# A minibinder against a Leuconostoc GNAT family N-acetyltransferase

The starting design is an 87-residue minibinder that rests two helices and a C-terminal loop against a GNAT family N-acetyltransferase from Leuconostoc. All structures and outcomes here are model predictions, not experimental results.

Target sequence: MQFRNAIHDDIEMILTIENQGFNQDEAGTRDQYLERIANFPETFIVAEDEQAGVLGFICGPAVNQRFVEDWMYEENPKNIAQGGYQTVQTVAVHQAARGLGLGSQLLSQLTTRAQAAKREAIALTCLADRIPFYEKNGFTNLGPSQSTHAGEQWYNMEKIL

Starting design: QSEEEREKYLRKHLLIRAAVRAAHENGVKPEDFIRILVEELPAGREILEELRKDFSEEEVKEILKEAARDYARALETGDFDLRYLAR

Binder helix 1 lies along target residues Asp49 to Leu55 and Gln95 to Leu100. Helix 4 meets the target from Leu100 to Gln105, and the C-terminal loop, or tail, reaches target Phe22, Phe133, Tyr134 and Trp154. Each step edits the best design so far, called the parent.

## The tail and the end of helix 4

Step 1. Engineered into the parent, E76L and R83P are predicted to preserve binding. Binder Glu76 only grazes target Lys136, and Leu76 has no steady partner. Binder Arg83 brushes target Arg98 and Arg130, and Pro83 brushes just the latter. Both positions seem peripheral, and the parent stays.

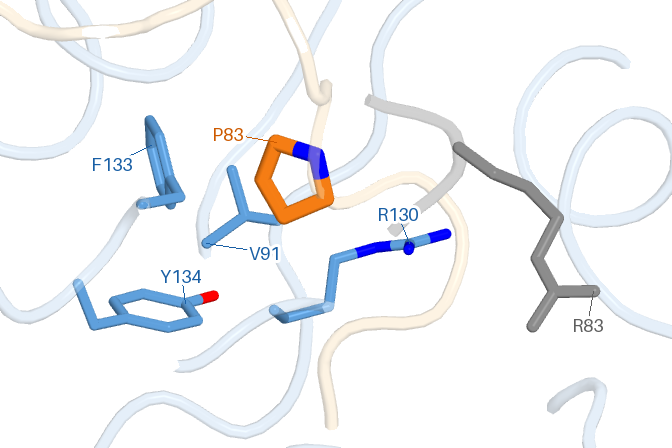
R83P near target Arg130 and Phe133, with the old binder laid onto the new pose (old side chain gray, new one orange, target residues blue). The close-ups each come from a single predicted structure, whose polar contacts are dashed; the text counts only contacts that most of the models share.

Step 2. Against the parent, the D79Q and R87Q variant loses on predicted affinity. Binder Asp79 hydrogen-bonds to the backbone of target Gly103, near the start of a helix, where a carboxylate is often well suited. Binder Arg87 hydrogen-bonds to target His149 and lies against Trp154. The variant has no reliable pose, and either lost charge could be responsible.

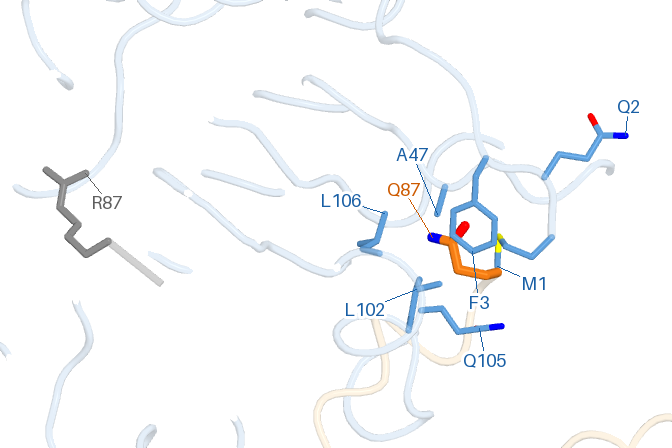
R87Q with the variant laid onto the parent's pose, showing target Met1, Phe3 and Leu102.

Step 3. The modelled interaction of the L85V and R87M variant loses much of the parent's strength. Binder Leu85 sits among target Val91, Phe133 and Tyr134. Valine may be too short for that hydrophobic patch, and methionine lacks the hydrogen-bond donors of binder Arg87. With no dependable pose, both explanations are inferences.

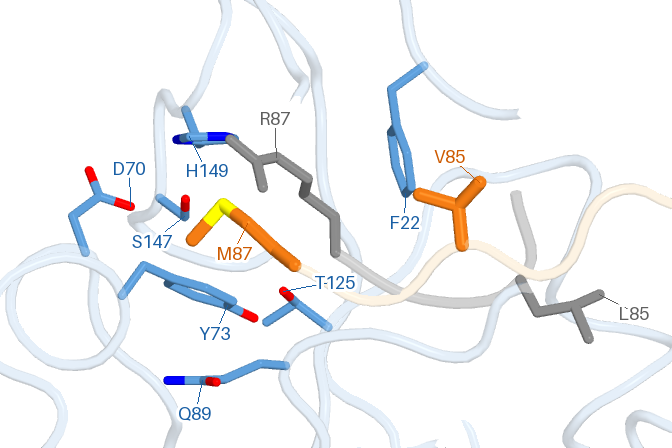
R87M and L85V with target Phe22, Tyr73 and His149.

Step 4. With T77K and R87I, the binder is expected to hold the target more loosely. The edits remove the groups that hydrogen-bond binder Thr77 to target Ser104 and binder Arg87 to target His149. Either loss may matter, but the variant cannot be placed with confidence.

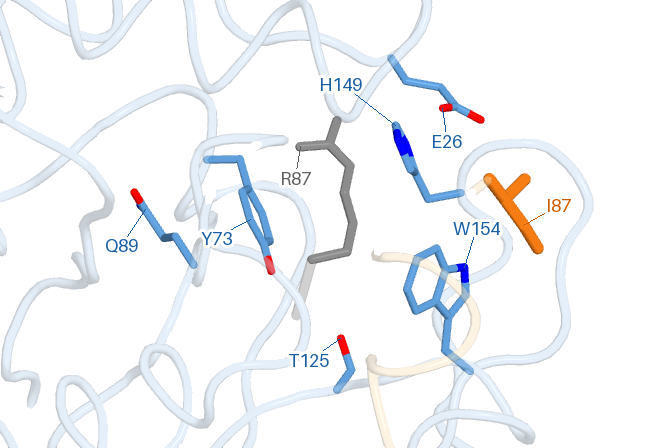
R87I with the variant laid onto the parent's pose, showing target Tyr73, His149 and Trp154.

## Helices 1 and 4 with the tail

Step 5. After L14V and R17E, the computed affinity is lower. Binder Leu14 rests on target Ala96, and binder Arg17 hydrogen-bonds to the backbone of target Gln95. Valine has less reach and glutamate cannot donate to a carbonyl, which may be why no clear pose emerges.

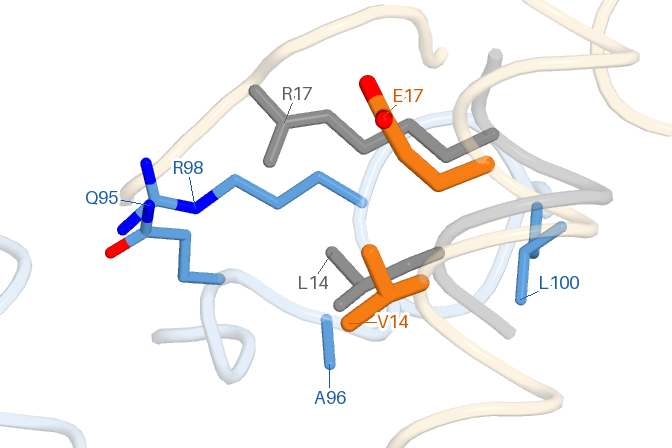
R17E and L14V with target Gln95, Ala96 and Arg98.

Step 6. R73L and Y84K are predicted to render the binder far less potent at binding. Binder Arg73 hydrogen-bonds to the backbone of target Leu100, and binder Tyr84 leans on target Phe22. A donor and an aromatic ring disappear together, so their shares cannot be separated, and the new pose is uncertain.

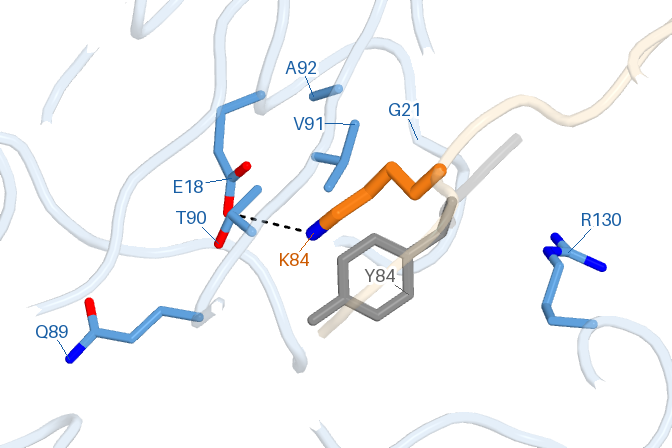
Y84K with target Glu18, Val91 and Arg130.

Step 7. Built into the parent, L10K and L82A greatly loosen predicted binding. Binder Leu10 touches target Ala52, while binder Leu82 only skims target Arg98, Arg130 and Phe133. These modest contacts do not explain so large a loss, and the variant offers no trustworthy pose.

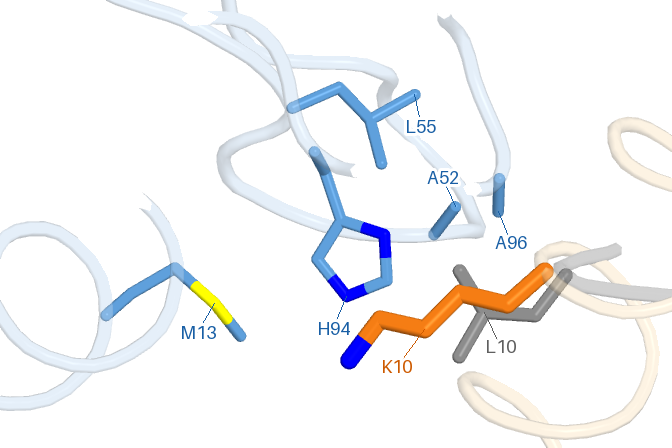
L10K with target Ala52, Leu55 and His94.

Step 8. Against the parent, the R73H and Y84Q variant loses heavily on computed affinity and finds no settled position. Binder His73 probably falls short of the target Leu100 backbone, and binder Gln84 has no ring to set against target Phe22. As in step 6, either edit could be the cause.

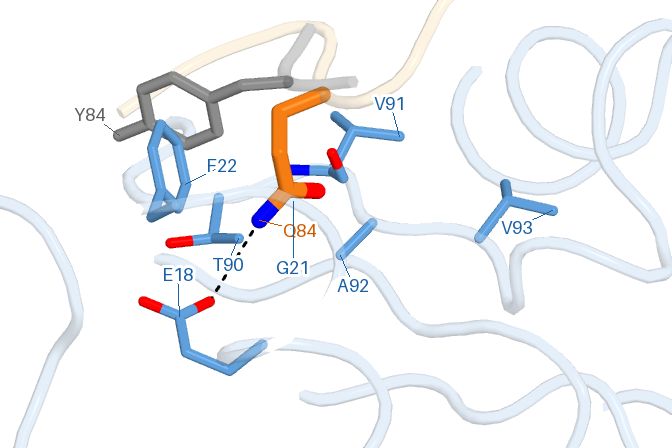
Y84Q with target Gly21, Phe22 and Val91.

Step 9. The modelled interaction of the L10F and L85E variant is far weaker than the parent's. Binder Phe10 adds bulk where leucine meets target Ala52, and binder Glu85 brings a charge to the patch of target Val91, Phe133 and Tyr134. Burying that charge is plausibly costly, though there is no reliable pose to show it.

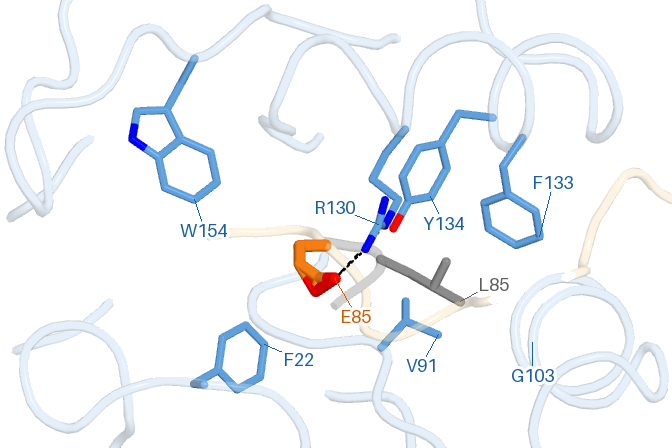
L85E with target Val91, Phe133 and Tyr134.

## Helix 1 at target Asp49, with helix 4 and the tail

Step 10. With H13Y and D70S, the binder is predicted to bind far more tightly. Binder Tyr13 keeps the histidine's hydrogen bond to target Asp49 and its contacts with Leu55 and Ala96, and now also packs against target Met1, Asp49 and Ala52. Binder Ser70 touches target Leu100, as aspartate does. Elsewhere, backbone hydrogen bonds appear from binder Thr77 to target Asn137 and from binder Arg87 to target Thr125.

The larger ring seems to fill its site better, although removing a charge beside target Leu100 may also help. Both edits carry forward as the new parent.

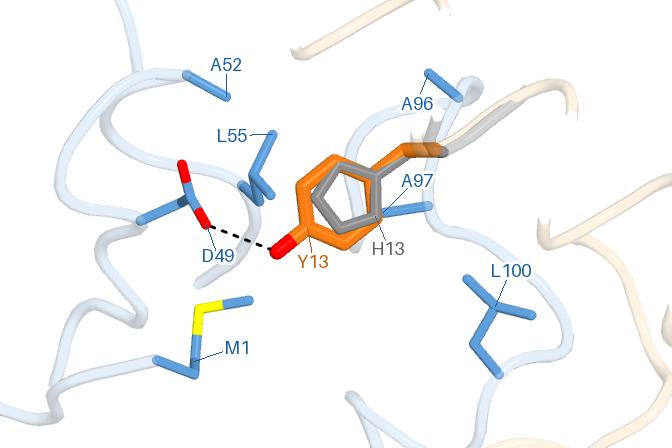
H13Y with target Met1, Asp49, Ala52, Leu55 and Ala96.

Step 11. After Y13H and L82K, the predicted affinity is much lower. Binder His13 retains the bond to target Asp49 but gives up the wider packing. Binder Leu82 only grazes target Arg98, whereas Lys82 presses against the like charge of target Arg130. Binder Leu10, Leu75 and Thr77 also lose contacts. Ser70 is still present, so it cannot sustain the gain against these two edits together.

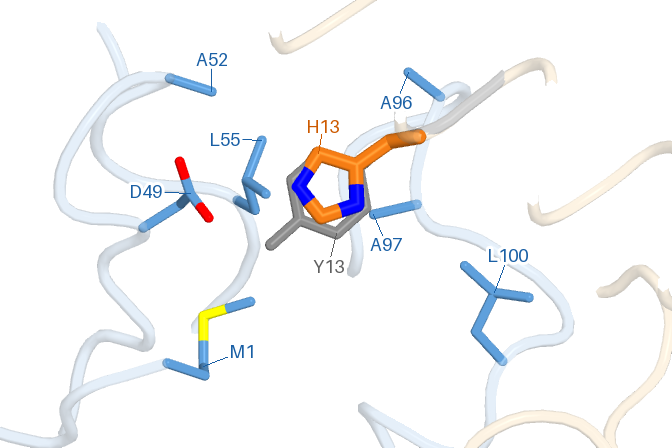
Y13H with target Asp49, Leu55 and Ala96.

## The binder's arginines and their neighbors

Step 12. R6K and R87H are expected to leave the binder about as potent at binding as the parent, which stays. Binder Arg6 lies against target Ala52, which Lys6 hardly reaches. Binder His87 keeps contact with target Tyr73 and His149 but loses Trp154 and the hydrogen bonds of Arg87. Those bonds appear dispensable in this parent, which cautions against blaming position 87 alone for steps 2 to 4.

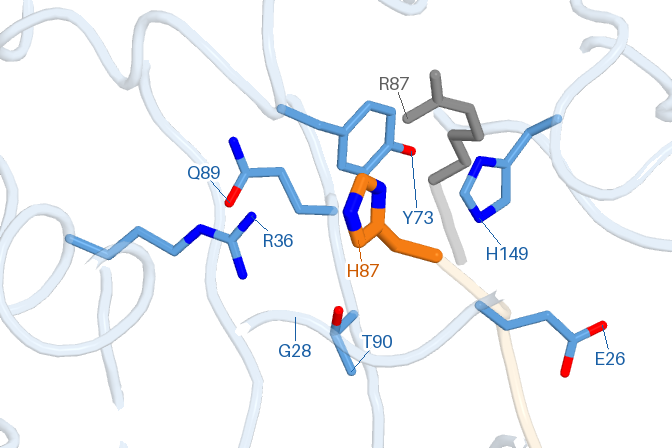
R87H with the old binder laid onto the new pose, showing target Tyr73, Gln89 and His149.

Step 13. Introduced into the parent, R73K and R83H loosen modelled binding. Binder Arg73 hydrogen-bonds to target Gln105 and the Leu100 backbone, while Lys73 makes only glancing contact. Binder His83 stays against target Arg98 without arginine's like charge, and binder Thr77 loses its bond to target Asn137. A less snug helix 4 may account for the result.

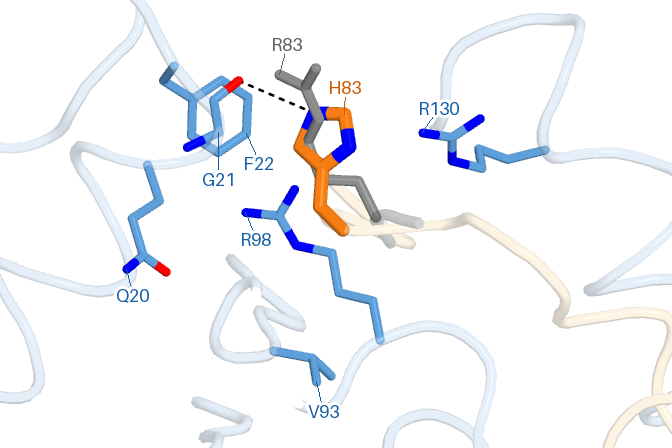
R83H with target Phe22, Arg98 and Arg130.

Step 14. Against the parent, the L10G and Y84W variant loses by a wide margin on predicted affinity. In this parent, binder Leu10 rests on target His94, and binder Tyr84 only skims target Val91, Ala92 and Arg130. Glycine removes a side chain and may destabilize helix 1, while tryptophan may crowd the tail. The pose is too uncertain to tell.

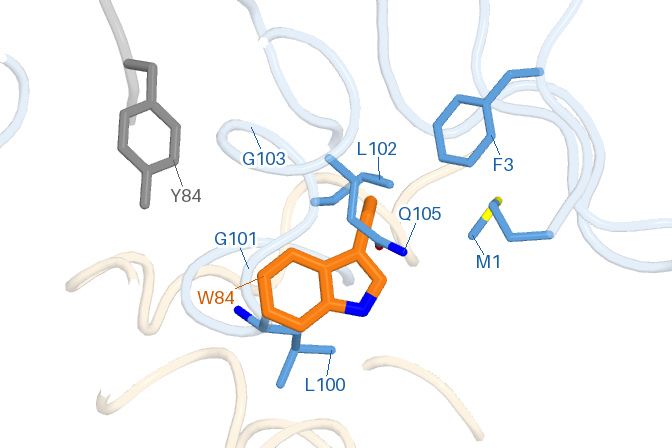
Y84W with the variant laid onto the parent's pose, showing target Phe3, Leu100 and Leu102.

Step 15. The computed interaction of the R17K and Y84K variant loses strength against the parent. Binder Lys17 trades arginine's bond to the target Gln95 backbone for a salt bridge with target Asp49, and binder Lys84 keeps none of tyrosine's light contacts. The binder sits differently, so the salt bridge apparently belongs to a less favorable arrangement.

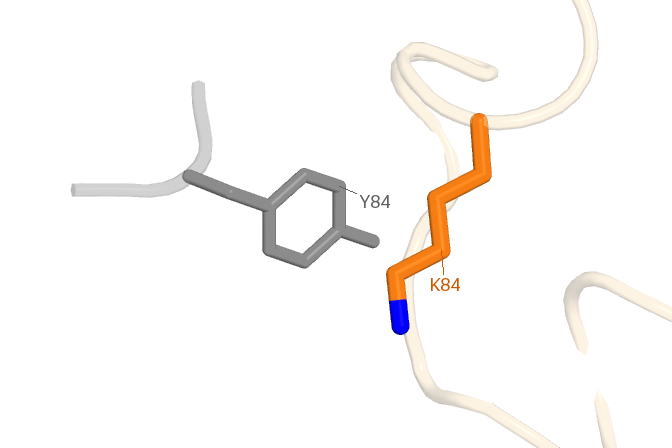
Y84K with the old binder laid onto the new pose and no target residue near enough to draw.

## Around the target's glycine-rich loop

Step 16. With T77S and F80I, the binder is predicted to bind more tightly. Binder Ser77 keeps threonine's hydrogen bonds to target Ser104 and Asn137, and binder Ile80, like phenylalanine, only brushes target Gly99.

The larger changes occur elsewhere. Binder Asp79 gains a bond to the target Gly99 backbone, binder Tyr84 replaces Arg83 against target Arg98, and binder Arg87 forms a salt bridge with target Glu18 while losing its backbone pairing with Thr125. The edits may let the tail settle more favorably, though neither is isolated. Both carry forward as the new parent.

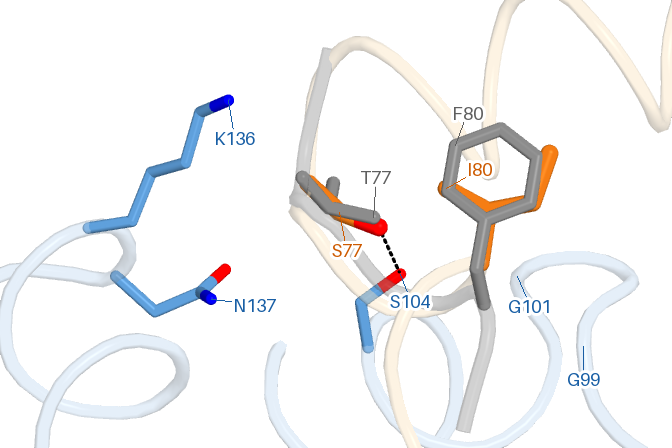
T77S and F80I with target Gly99, Ser104 and Asn137.

Step 17. After R73I and R83K, the computed affinity is about the same, and the parent stays. Binder Ile73 loses arginine's hydrogen bonds but still lies against target Gly101 and Gln105. Binder Lys83, like arginine, just grazes target Arg98. Together with step 13, this suggests that packing matters more than charge at position 73. It also hints that the Tyr84 edits contribute to the losses in steps 6 and 8.

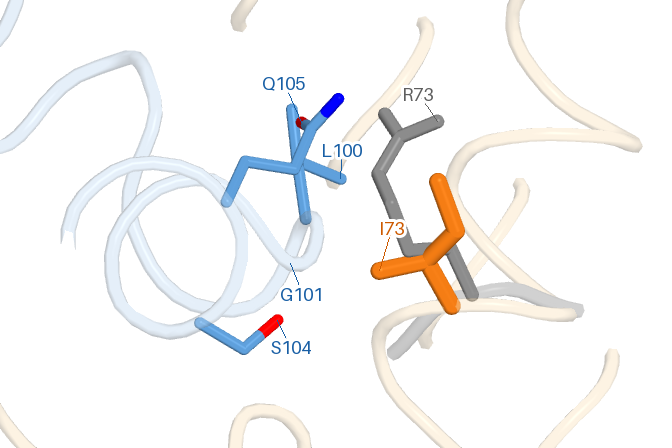
R73I with target Leu100, Gly101, Ser104 and Gln105.

Step 18. Y13D and L14W are predicted to make the binder far less potent at binding, with no dependable pose. Aspartate removes the ring of binder Tyr13 and would put a negative charge beside target Asp49. Tryptophan may also be too large where binder Leu14 meets target Ala96.

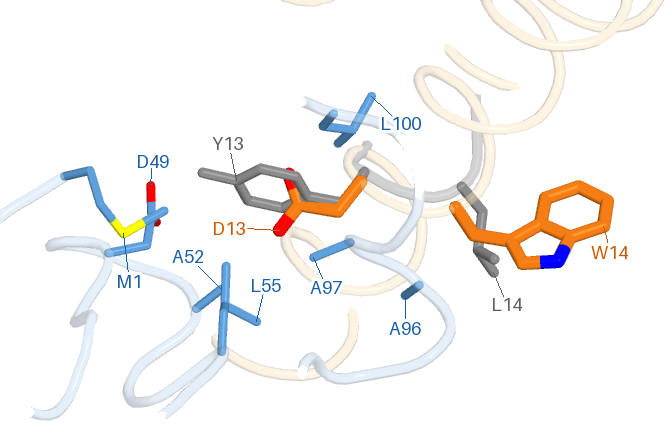
Y13D and L14W with target Asp49, Leu55 and Ala96.

## The whole interface

The best design comes from step 16. It carries H13Y, D70S, T77S and F80I, has a confidently modelled interface, and is predicted to bind far better than the start.

Final design: QSEEEREKYLRKYLLIRAAVRAAHENGVKPEDFIRILVEELPAGREILEELRKDFSEEEVKEILKEAARSYARALESGDIDLRYLAR

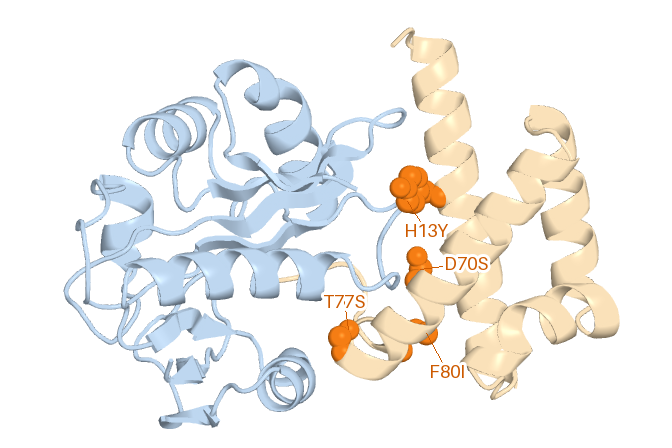
The final complex, with the target pale blue, the binder pale orange and side chains that differ from the start as orange spheres.

On helix 1, the predictions favor tyrosine at binder position 13, which hydrogen-bonds to target Asp49 while covering Ala52, Leu55 and Ala96. Around it, the favored designs keep binder Leu10, Leu14 and Arg17 against target His94, Ala96 and Gln95, respectively. On helix 4, they favor a small neutral residue at 70 beside target Leu100, arginine or isoleucine at 73 against target Gly101 and Gln105, and a hydroxyl at 77 for target Ser104.

In the tail, the predictions favor binder Asp79 facing the backbone of target Gly99, Gly101 and Gly103, along with leucines at 82 and 85 and tyrosine at 84. Binder positions 6, 76 and 83 accept some change, and 87 accepts histidine.

Because the edits come in pairs, the cautions are inferences. The predictions disfavor variants that put charges on the binder's interface leucines, place like charges beside target Asp49 or Arg130, shrink the ring at binder position 13, or replace binder Tyr84.